User: The target is a DUF2577 domain-containing protein from unclassified Lachnospiraceae.

Target sequence: MKKKILDLMKTEFLKNLSLADLELLEGEEGEIKKRDANGIETGDIEHFAKILVEVKKGNGALSRLQIPVKIPNGKLKFKSEEIENGTQSYLVYFKDLEISFIDSKGNAYFRAKDYEIEEDKNDDFK

Starting nanobody, numbered sequentially: QVQLVESGGGLVQAGGSLRLSCAASGSISGSYIMGWYRQAPGKQRELVAAITPFGWTIYADSVKGRFTISRDNAKNTVYLQMNSLKPGDTAVYYCNLTRSSSYGTVDYWGQGTQVTVSS

Predicted starting complex, target first:
């Protein structure tokens, strides 16, 4: 099997990120107009959620990295004002996190099939 | 104050199967990622498999298709079904529970169970 070193590094990075401690920062929902193989709009609309997460301090070289992740057909599972005003803090888990695209400037774009959140409570550490 | 007790290790012929179990006892609040790591003599400890509170799994490439991780939340127990075992799977297998948050990090390890795969 031929596999480039870059592909192996991407695979290991995604495994580490999937197990990292991720805090929810913000999110939004959006839509994409679907197109056929000829680039012509079909009239169909694909809904998505996009959430921004931060790798928590103490996760080595990944600490404080902020990552926007697109969830095709996803919805927000939180109210944005709860995050913005600091009344709620959430940990985030992704299903099948992957890099969908790397642009010419080297920026990576992430997506996942699904996500879940869990309230980040102090009582777990009492 | 979580204690982890692994069981199910032992000696097995290549091609055989073993099922590891790890039961967590003590006061458990919140949700944890549960996983299995292994360490062979002279090597670094490595991830074998992990499972999130929502049932999503991550495997090392070397075990995909042969090992299956699962969890029973009612029993606070994580399992590792190991099929098609190879001599290279010989190691001490450790159970791990972990959770990190802005309030701190907990990271619990079992004492390990030996798995030996003979040719």
């Amino acid at each position: 099997m031929k596999k480039k070193i870059l592909d192996l590094m991407k695979t290991e990075f995604l495994k580490n990120l999937s197990l990292a401690d991720l805090e929810l920062l913000e999110g939004e929902e959006g839509e994409i107009k679907k197109r056929d193989a000829n680039g012509i709009e079909t009239g169909d609309i694909e809904h998505f959620a996009k959430i921004l997460v931060e790798v928590k301090k103490g996760n080595g070289a990944l600490s404080r990295l902020q990552i926007p992740v697109k969830i095709p057909n996803g919805k927000l599972k939180f109210k944005s004002e709860e995050i913005e005003n600091g009344t709620q803090s959430y940990l985030v888990y992704f299903k099948d996190l992957e890099i969908s695209f790397i642009d010419s400037k080297g920026n990576a774009y992430f997506r996942a099939k699904d996500y879940e959140i869990e309230e980040d409570k102090n009582d777990d550490f009492k | 104050q979580v204690q982890l007790v692994e069981s199910g290790g032992g000696l097995v012929q290549a091609g055989g199967s073993l099922r590891l179990s790890c039961a967590a006892s003590g006061s458990i609040s919140g949700s944890y990622i549960m996983g299995w790591y292994r360490q062979a003599p002279g090597k670094q400890r490595e991830l074998v498999a992990a499972i999130t509170p929502f049932g999503w799994t991550i495997y090392a490439d070397s075990v995909k298709g042969r090992f299956t991780i699962s969890r029973d939340n009612a029993k606070n127990t994580v399992y590792l079904q190991m099929n098609s075992l190879k001599p290279g799977d010989t190691a001490v297998y450790y159970c791990n529970l972990t959770r990190s948050s802005s309030y701190g990090t907990v990271d619990y390890w079992g004492q390990g169970t030996q798995v030996t795969v003979s040719s």

Every structure and binding outcome here is computed, and none is measured.

What happens if the nanobody's Ser31, which hydrogen-bonds to the target's Glu118 from CDR1, becomes Gln?

Reply: Ser31 to Gln is predicted to impair binding, so Ser stays. The variant has no reliable docked position. Perhaps the longer side chain overshoots a partner that Ser reaches easily.

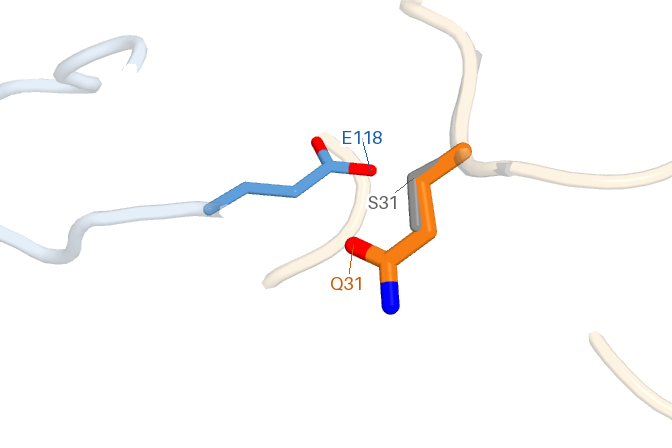
Ser31 to Gln near Glu118, with the old side chain gray, the new one orange and target residues blue. The close-ups each come from a single predicted structure, whose polar contacts are dashed; the text goes by what most predictions agree on, which may be fewer bonds.

User: In CDR3, Ser101 hydrogen-bonds to the target's Asp120 and rests against Phe125. What about Ser101 to Asp?

Reply: Predicted affinity is lower, and the swap is dropped. The binding arrangement becomes uncertain, plausibly because the new negative charge is repelled by the target's Asp120 and Asp124.

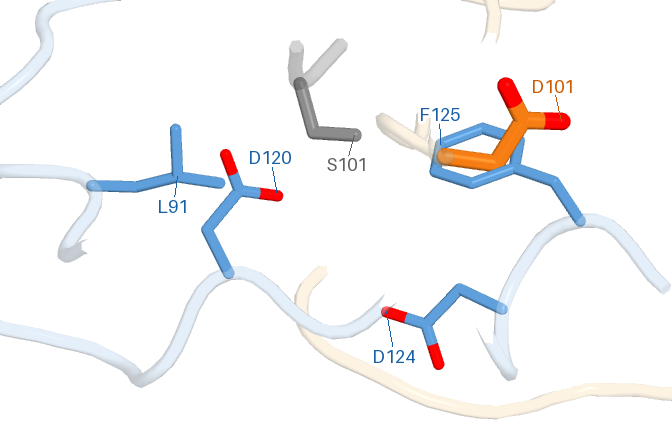
Ser101 to Asp, overlaid on the earlier design's pose, with the target's Asp120, Asp124 and Phe125.

User: Phe54 in CDR2 lies against the target's Tyr93 and Glu116. How does Phe54 to Pro fare?

Reply: It is predicted to bind far more tightly and becomes the best design so far. Pro touches the same target residues, so new partners don't explain the gain. Its ring restricts the backbone and, following the nanobody's Pro53, may hold the loop in a shape that fits the target's strands.

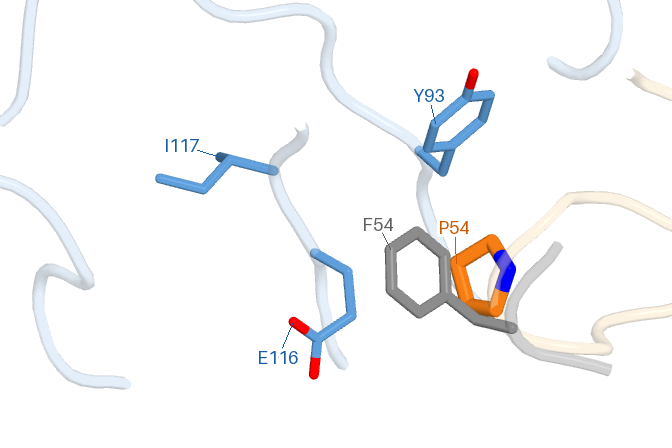
Phe54 to Pro beside the target's Tyr93, Glu116 and Ile117.

User: With Pro54 in place, what about Gly104 to Asp? That CDR3 glycine only grazes the target's Phe125.

Reply: This variant scores below the best design so far and is set aside. Asp104 finds no lasting partner. The nanobody's Arg99 gains a salt bridge to the target's Asp123, but its Thr52 loses contact with the target's Tyr93. An added negative charge probably suits this acidic target tail poorly.

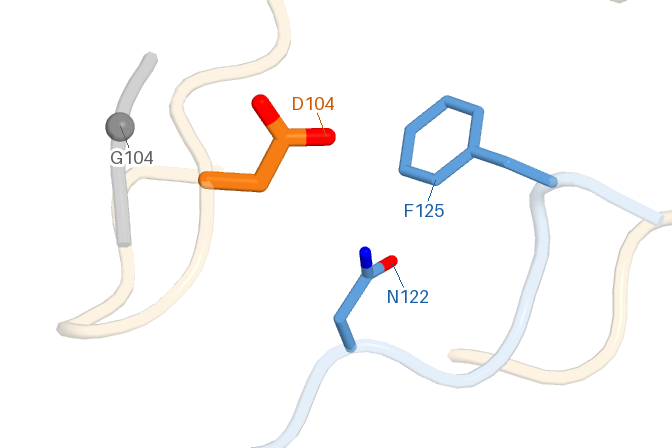
Gly104 to Asp near the target's Asn122 and Phe125.

User: And Gly104 to Ser, from that same light contact?

Reply: Predicted affinity is about the same, so Gly remains. Ser adds a hydrogen bond to the target's Asp124 without a net benefit. The position evidently tolerates a small neutral side chain, which fits charge or size being the trouble with Asp.

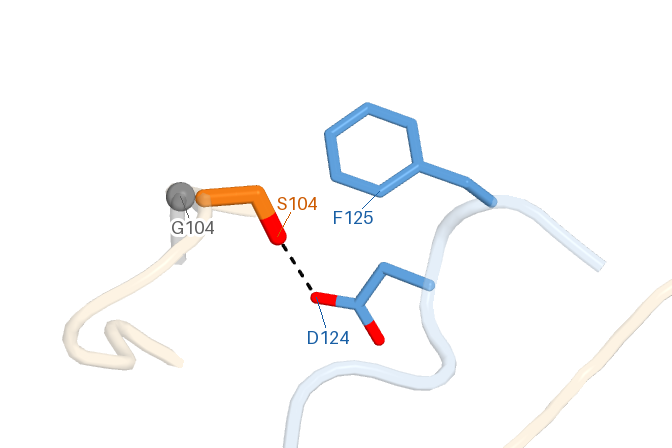
Gly104 to Ser with the target's Asp124 and Phe125.

User: Back in CDR2, Pro54 sits against the target's Tyr93 and Glu116. What does Pro54 to Lys do?

Reply: The variant is predicted to bind far more weakly, and Pro is kept. No dependable placement on the target emerges. Lys could in principle pair with Glu116, but that apparently cannot replace the shape proline gives the loop.

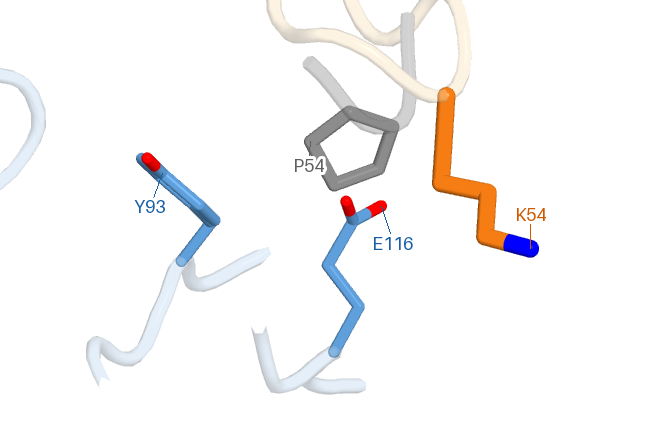
Pro54 to Lys next to the target's Tyr93 and Glu116.

User: Thr105 in CDR3 just brushes the target's Phe125. How about Thr105 to Tyr?

Reply: Predicted binding is essentially unchanged, and Thr stays. Tyr also only skims Phe125, although the nanobody's Arg99 now leans on the target's Asp124 and Phe125. The aromatic ring seems to find little surface to cover.

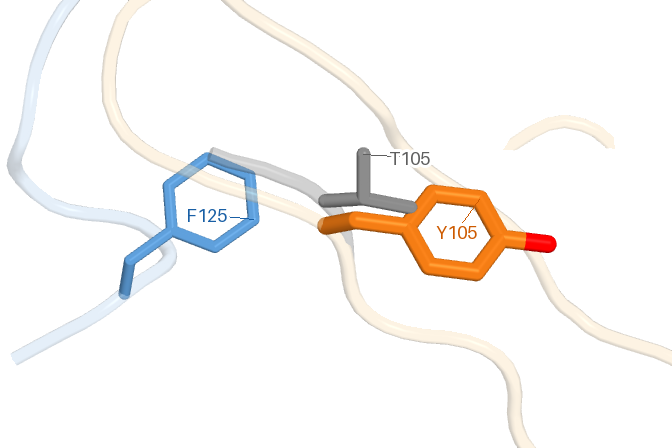
Thr105 to Tyr near the target's Phe125.

User: Trp56 in CDR2 spreads across the target's Tyr93, Phe94, Lys95, Asp114, Tyr115 and Glu116. What about Trp56 to Tyr?

Reply: That swap is predicted to impair binding and isn't carried forward. Tyr loses the contact with Asp114 and retains the rest. Tryptophan's larger double ring probably covers this broad patch of strands more completely.

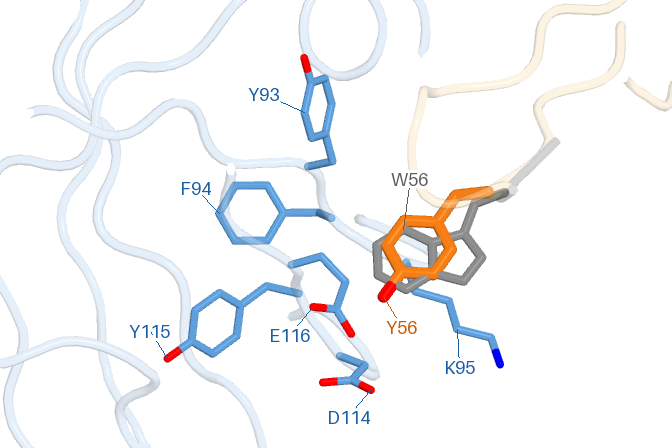
Trp56 to Tyr against the target's Tyr93 to Lys95 and Asp114 to Glu116.

User: Ser100 in CDR3 touches the target's Asp21 and hydrogen-bonds to it through both backbone and side chain. What comes of Ser100 to Arg?

Reply: Predicted affinity is higher, making this the best design so far. Arg forms a salt bridge with Asp21, hydrogen-bonds to the backbone of the target's Ala20, and lies along Asp21 and Tyr93. The nanobody's Ala50 also meets the target's Leu19. A long, positive side chain likely suits a site offering both an acid and backbone oxygens.

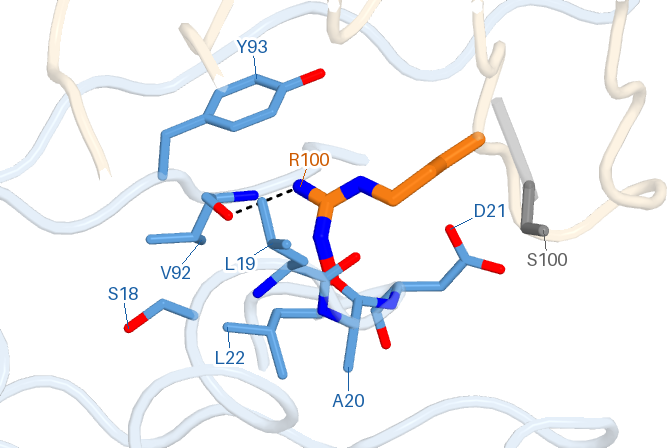
Ser100 to Arg among the target's Leu19, Ala20, Asp21 and Tyr93.

User: Given those contacts with the target's Ala20, Asp21 and Tyr93, how does Arg100 to Leu compare?

Reply: It is predicted to bind worse, so Arg stays. Leu still touches Asp21 and Tyr93 but makes neither the salt bridge nor the hydrogen bond. The nanobody shifts, separating its Ile33 from the target's Tyr93 and its Ile58 and Asp61 from the target's Lys15. Arginine's polar tip may help anchor the whole arrangement.

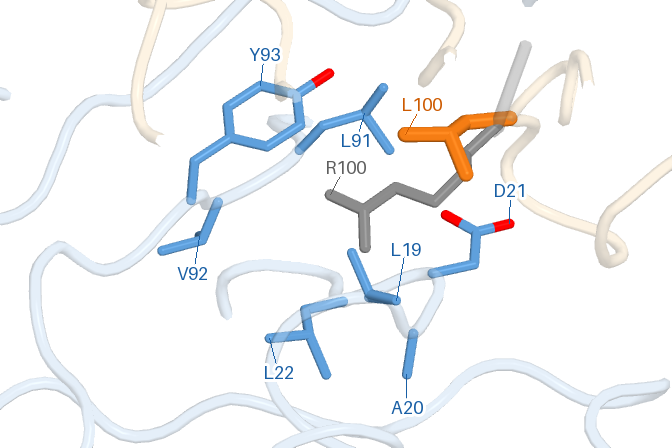
Arg100 to Leu near the target's Ala20, Asp21 and Tyr93.

User: Ile58 in CDR2 nestles against Lys15, Ser18 and Leu19 on a target helix. And Ile58 to Leu?

Reply: The variant scores about level with the best design so far, and Ile is retained. Leu keeps Ser18 and Leu19 but lets go of Lys15. Either hydrophobic shape appears adequate here.

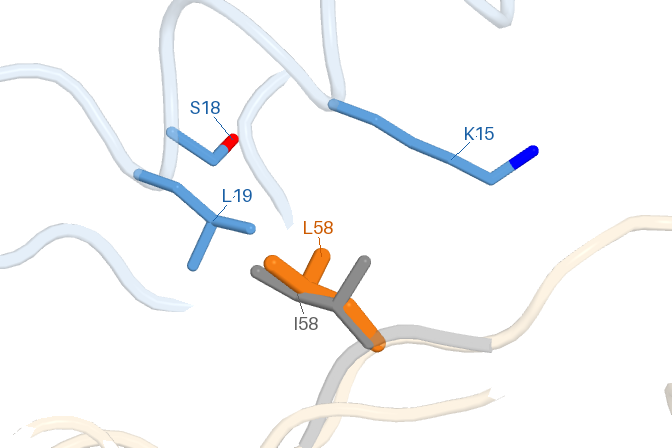
Ile58 to Leu beside the target's Lys15, Ser18 and Leu19.

User: What about Pro54 to Leu, where the proline meets the target's Tyr93 and Glu116?

Reply: Predicted affinity is much lower, and Pro stays. As with Lys, the complex cannot be placed with any certainty. Hydrophobic character alone seems insufficient, which again points toward proline's geometry.

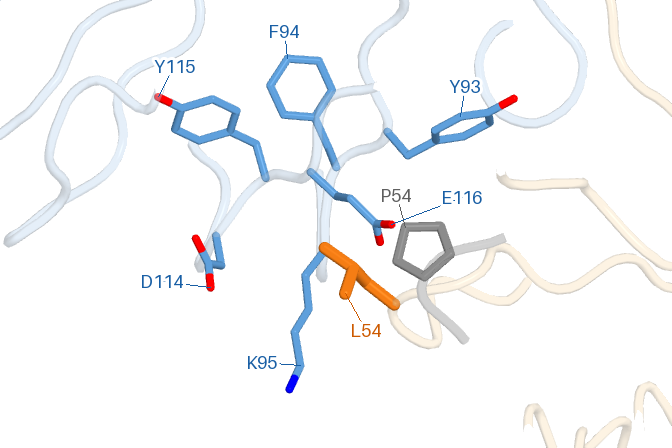
Pro54 to Leu with the target's Tyr93, Glu116 and neighboring residues.

User: Arg100 has its salt bridge to the target's Asp21 and contacts with Ala20 and Tyr93. What does Arg100 to Thr give?

Reply: It scores below the best design so far and is discarded. Thr merely rests against Asp21, and the nanobody's Thr52 loses the target's Tyr93. Ser, Leu and Thr all trail Arg, suggesting that this site rewards reach combined with positive charge.

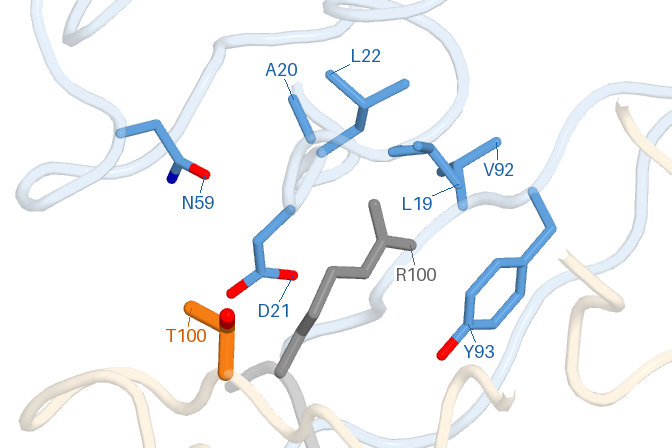
Arg100 to Thr near the target's Ala20, Asp21 and Tyr93.

User: In the best design so far, Ser29 of CDR1 hydrogen-bonds to the target's Asp124. What about Ser29 to Ala?

Reply: The swap makes no appreciable difference to predicted binding, so Ser remains. Ala loses the bond and is only faintly in touch with Asp124. That bond probably contributes little, perhaps because water can serve the acid equally well.

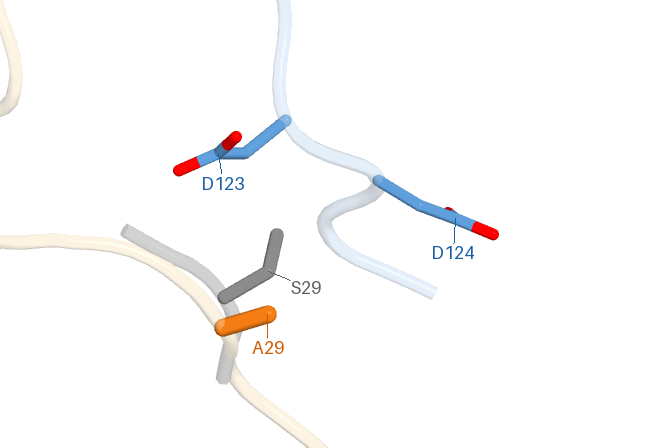
Ser29 to Ala beside the target's Asp123 and Asp124.

User: Thr98 in CDR3 has no persistent contact with the target. How does Thr98 to Ser turn out?

Reply: It is predicted to improve binding and becomes the best design so far. Ser98 has no stable target contact either. Elsewhere, the nanobody's Ser31 gains a hydrogen bond to the target's Tyr93 and its Pro53 reaches the target's Glu118, while its Tyr103 leaves the target's Lys121. The effect looks indirect: removing a methyl group may let the loops settle differently.

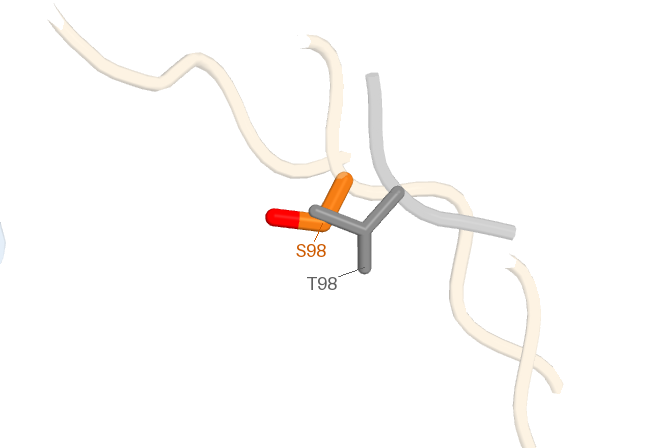
Thr98 to Ser, with no target residue close enough to be drawn.

User: Ser101 now hydrogen-bonds through its backbone to the target's Asp21 and still lies against Phe125. What about Ser101 to Pro?

Reply: This variant is predicted to bind much worse, so Ser is kept. Pro only grazes the target's Lys56 and Asp124. The newly gained contacts of the nanobody's Ser31 and Pro53 vanish, as does the one between its Ile58 and the target's Lys15. Proline has no backbone NH to donate and may also bend CDR3 away from its bound shape.

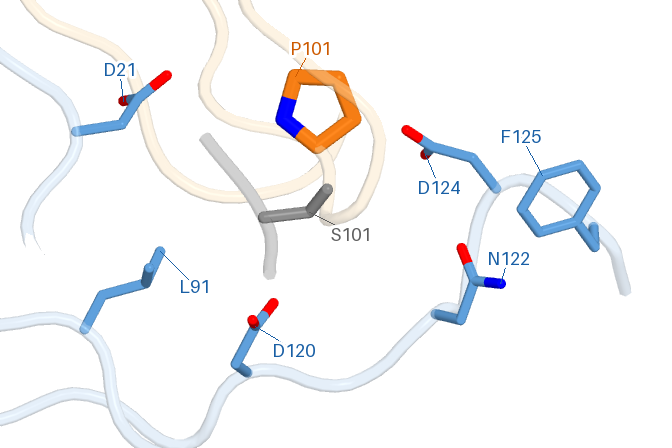
Ser101 to Pro among the target's Asp21, Asp120, Asp124 and Phe125.

User: Pro54 still contacts the target's Tyr93 and Glu116. And Pro54 to Ala?

Reply: Ala scores far below Pro and isn't adopted. Once more there is no trustworthy docked arrangement, so simply being smaller than Phe is unlikely to explain proline's advantage. The original Phe did support a defined complex, perhaps through its aromatic ring, but proline's constrained backbone seems to serve best.

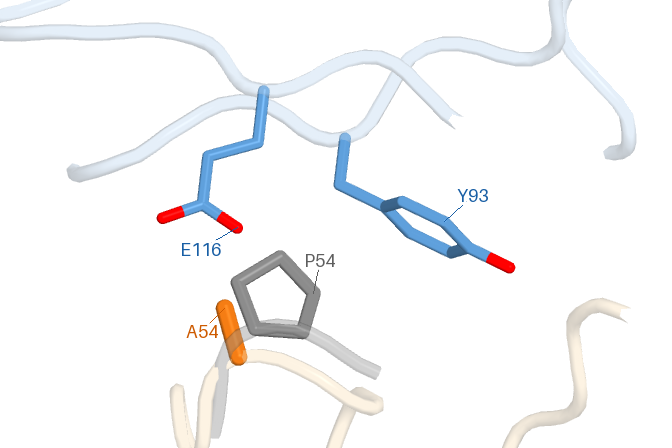
Pro54 to Ala next to the target's Tyr93 and Glu116.

User: In the best design so far, Thr105 hydrogen-bonds to the target's Asp21. What does Thr105 to Asn do?

Reply: The variant is predicted to bind more weakly, and Thr stays. Asn hardly reaches Asp21, and the nanobody's Ser101 trades its backbone bond to Asp21 for a bond to the target's Asp120. The nanobody's Arg100 and Tyr103 regain the target's Tyr93 and Lys121 respectively, but its Ser31 and Pro53 lose their newer contacts. Tyr was tolerated before this Asp21 bond appeared, so Thr may matter mainly in the arrangement that comes with Ser98.

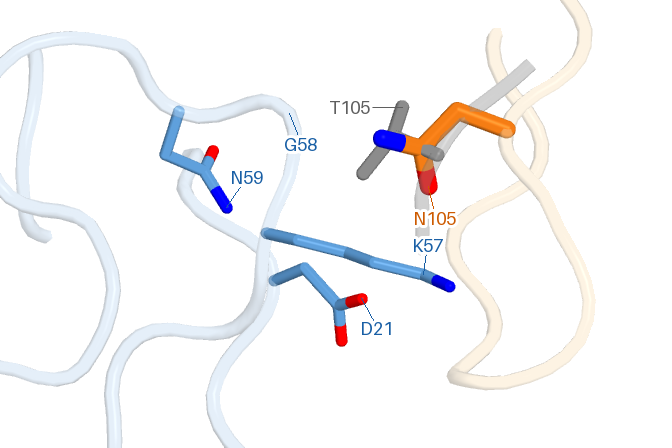
Thr105 to Asn near the target's Asp21, Lys57 and Asn59.

User: Which design is best overall?

Reply: The one combining Phe54 to Pro, Ser100 to Arg and Thr98 to Ser. It is predicted to bind far better than the starting nanobody, with a confidently modelled interface.

Its sequence is: QVQLVESGGGLVQAGGSLRLSCAASGSISGSYIMGWYRQAPGKQRELVAAITPPGWTIYADSVKGRFTISRDNAKNTVYLQMNSLKPGDTAVYYCNLSRRSSYGTVDYWGQGTQVTVSS

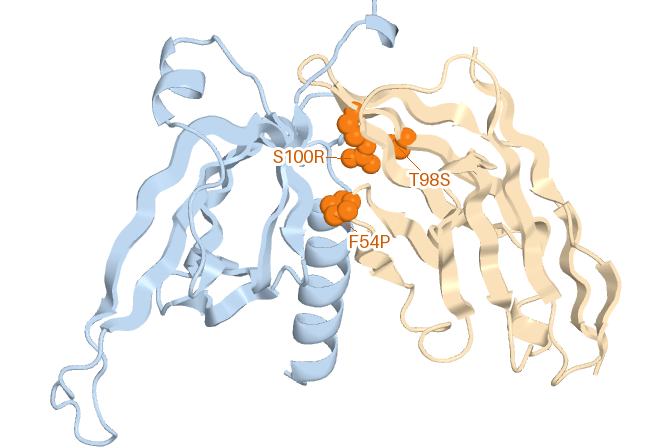
The final complex, with the target pale blue, the nanobody pale orange and the side chains that differ from the start as orange spheres.

User: What does this target want from a binder?

Reply: Over the target's strands around Tyr93 and Glu116, the predictions favor a CDR2 with rigid Pro at 54 and broad, aromatic Trp at 56, alongside a short, polar Ser31 in CDR1. At the target's helix, binder position 58 takes either Ile or Leu. The binder's Ile33, Leu47 and Ala50 also cover the target's Leu19, and its Asp61 pairs with the target's Lys15, though these positions are untested.

Around the target's Asp21 and acidic tail, the predictions favor a CDR3 with positive charge and hydrogen-bond donors: Arg at 100, Ser with its free backbone NH at 101, and Thr at 105, supported indirectly by Ser98. The binder's Arg99 pairs with the target's Asp124, while binder positions 29 and 104 accept the small neutral alternatives tried.

The predictions disfavor Asp at binder positions 101 and 104, Pro at 101, Gln at 31, a smaller ring at 56, Asn at 105 and uncharged residues at 100. They also weigh heavily against giving up Pro54.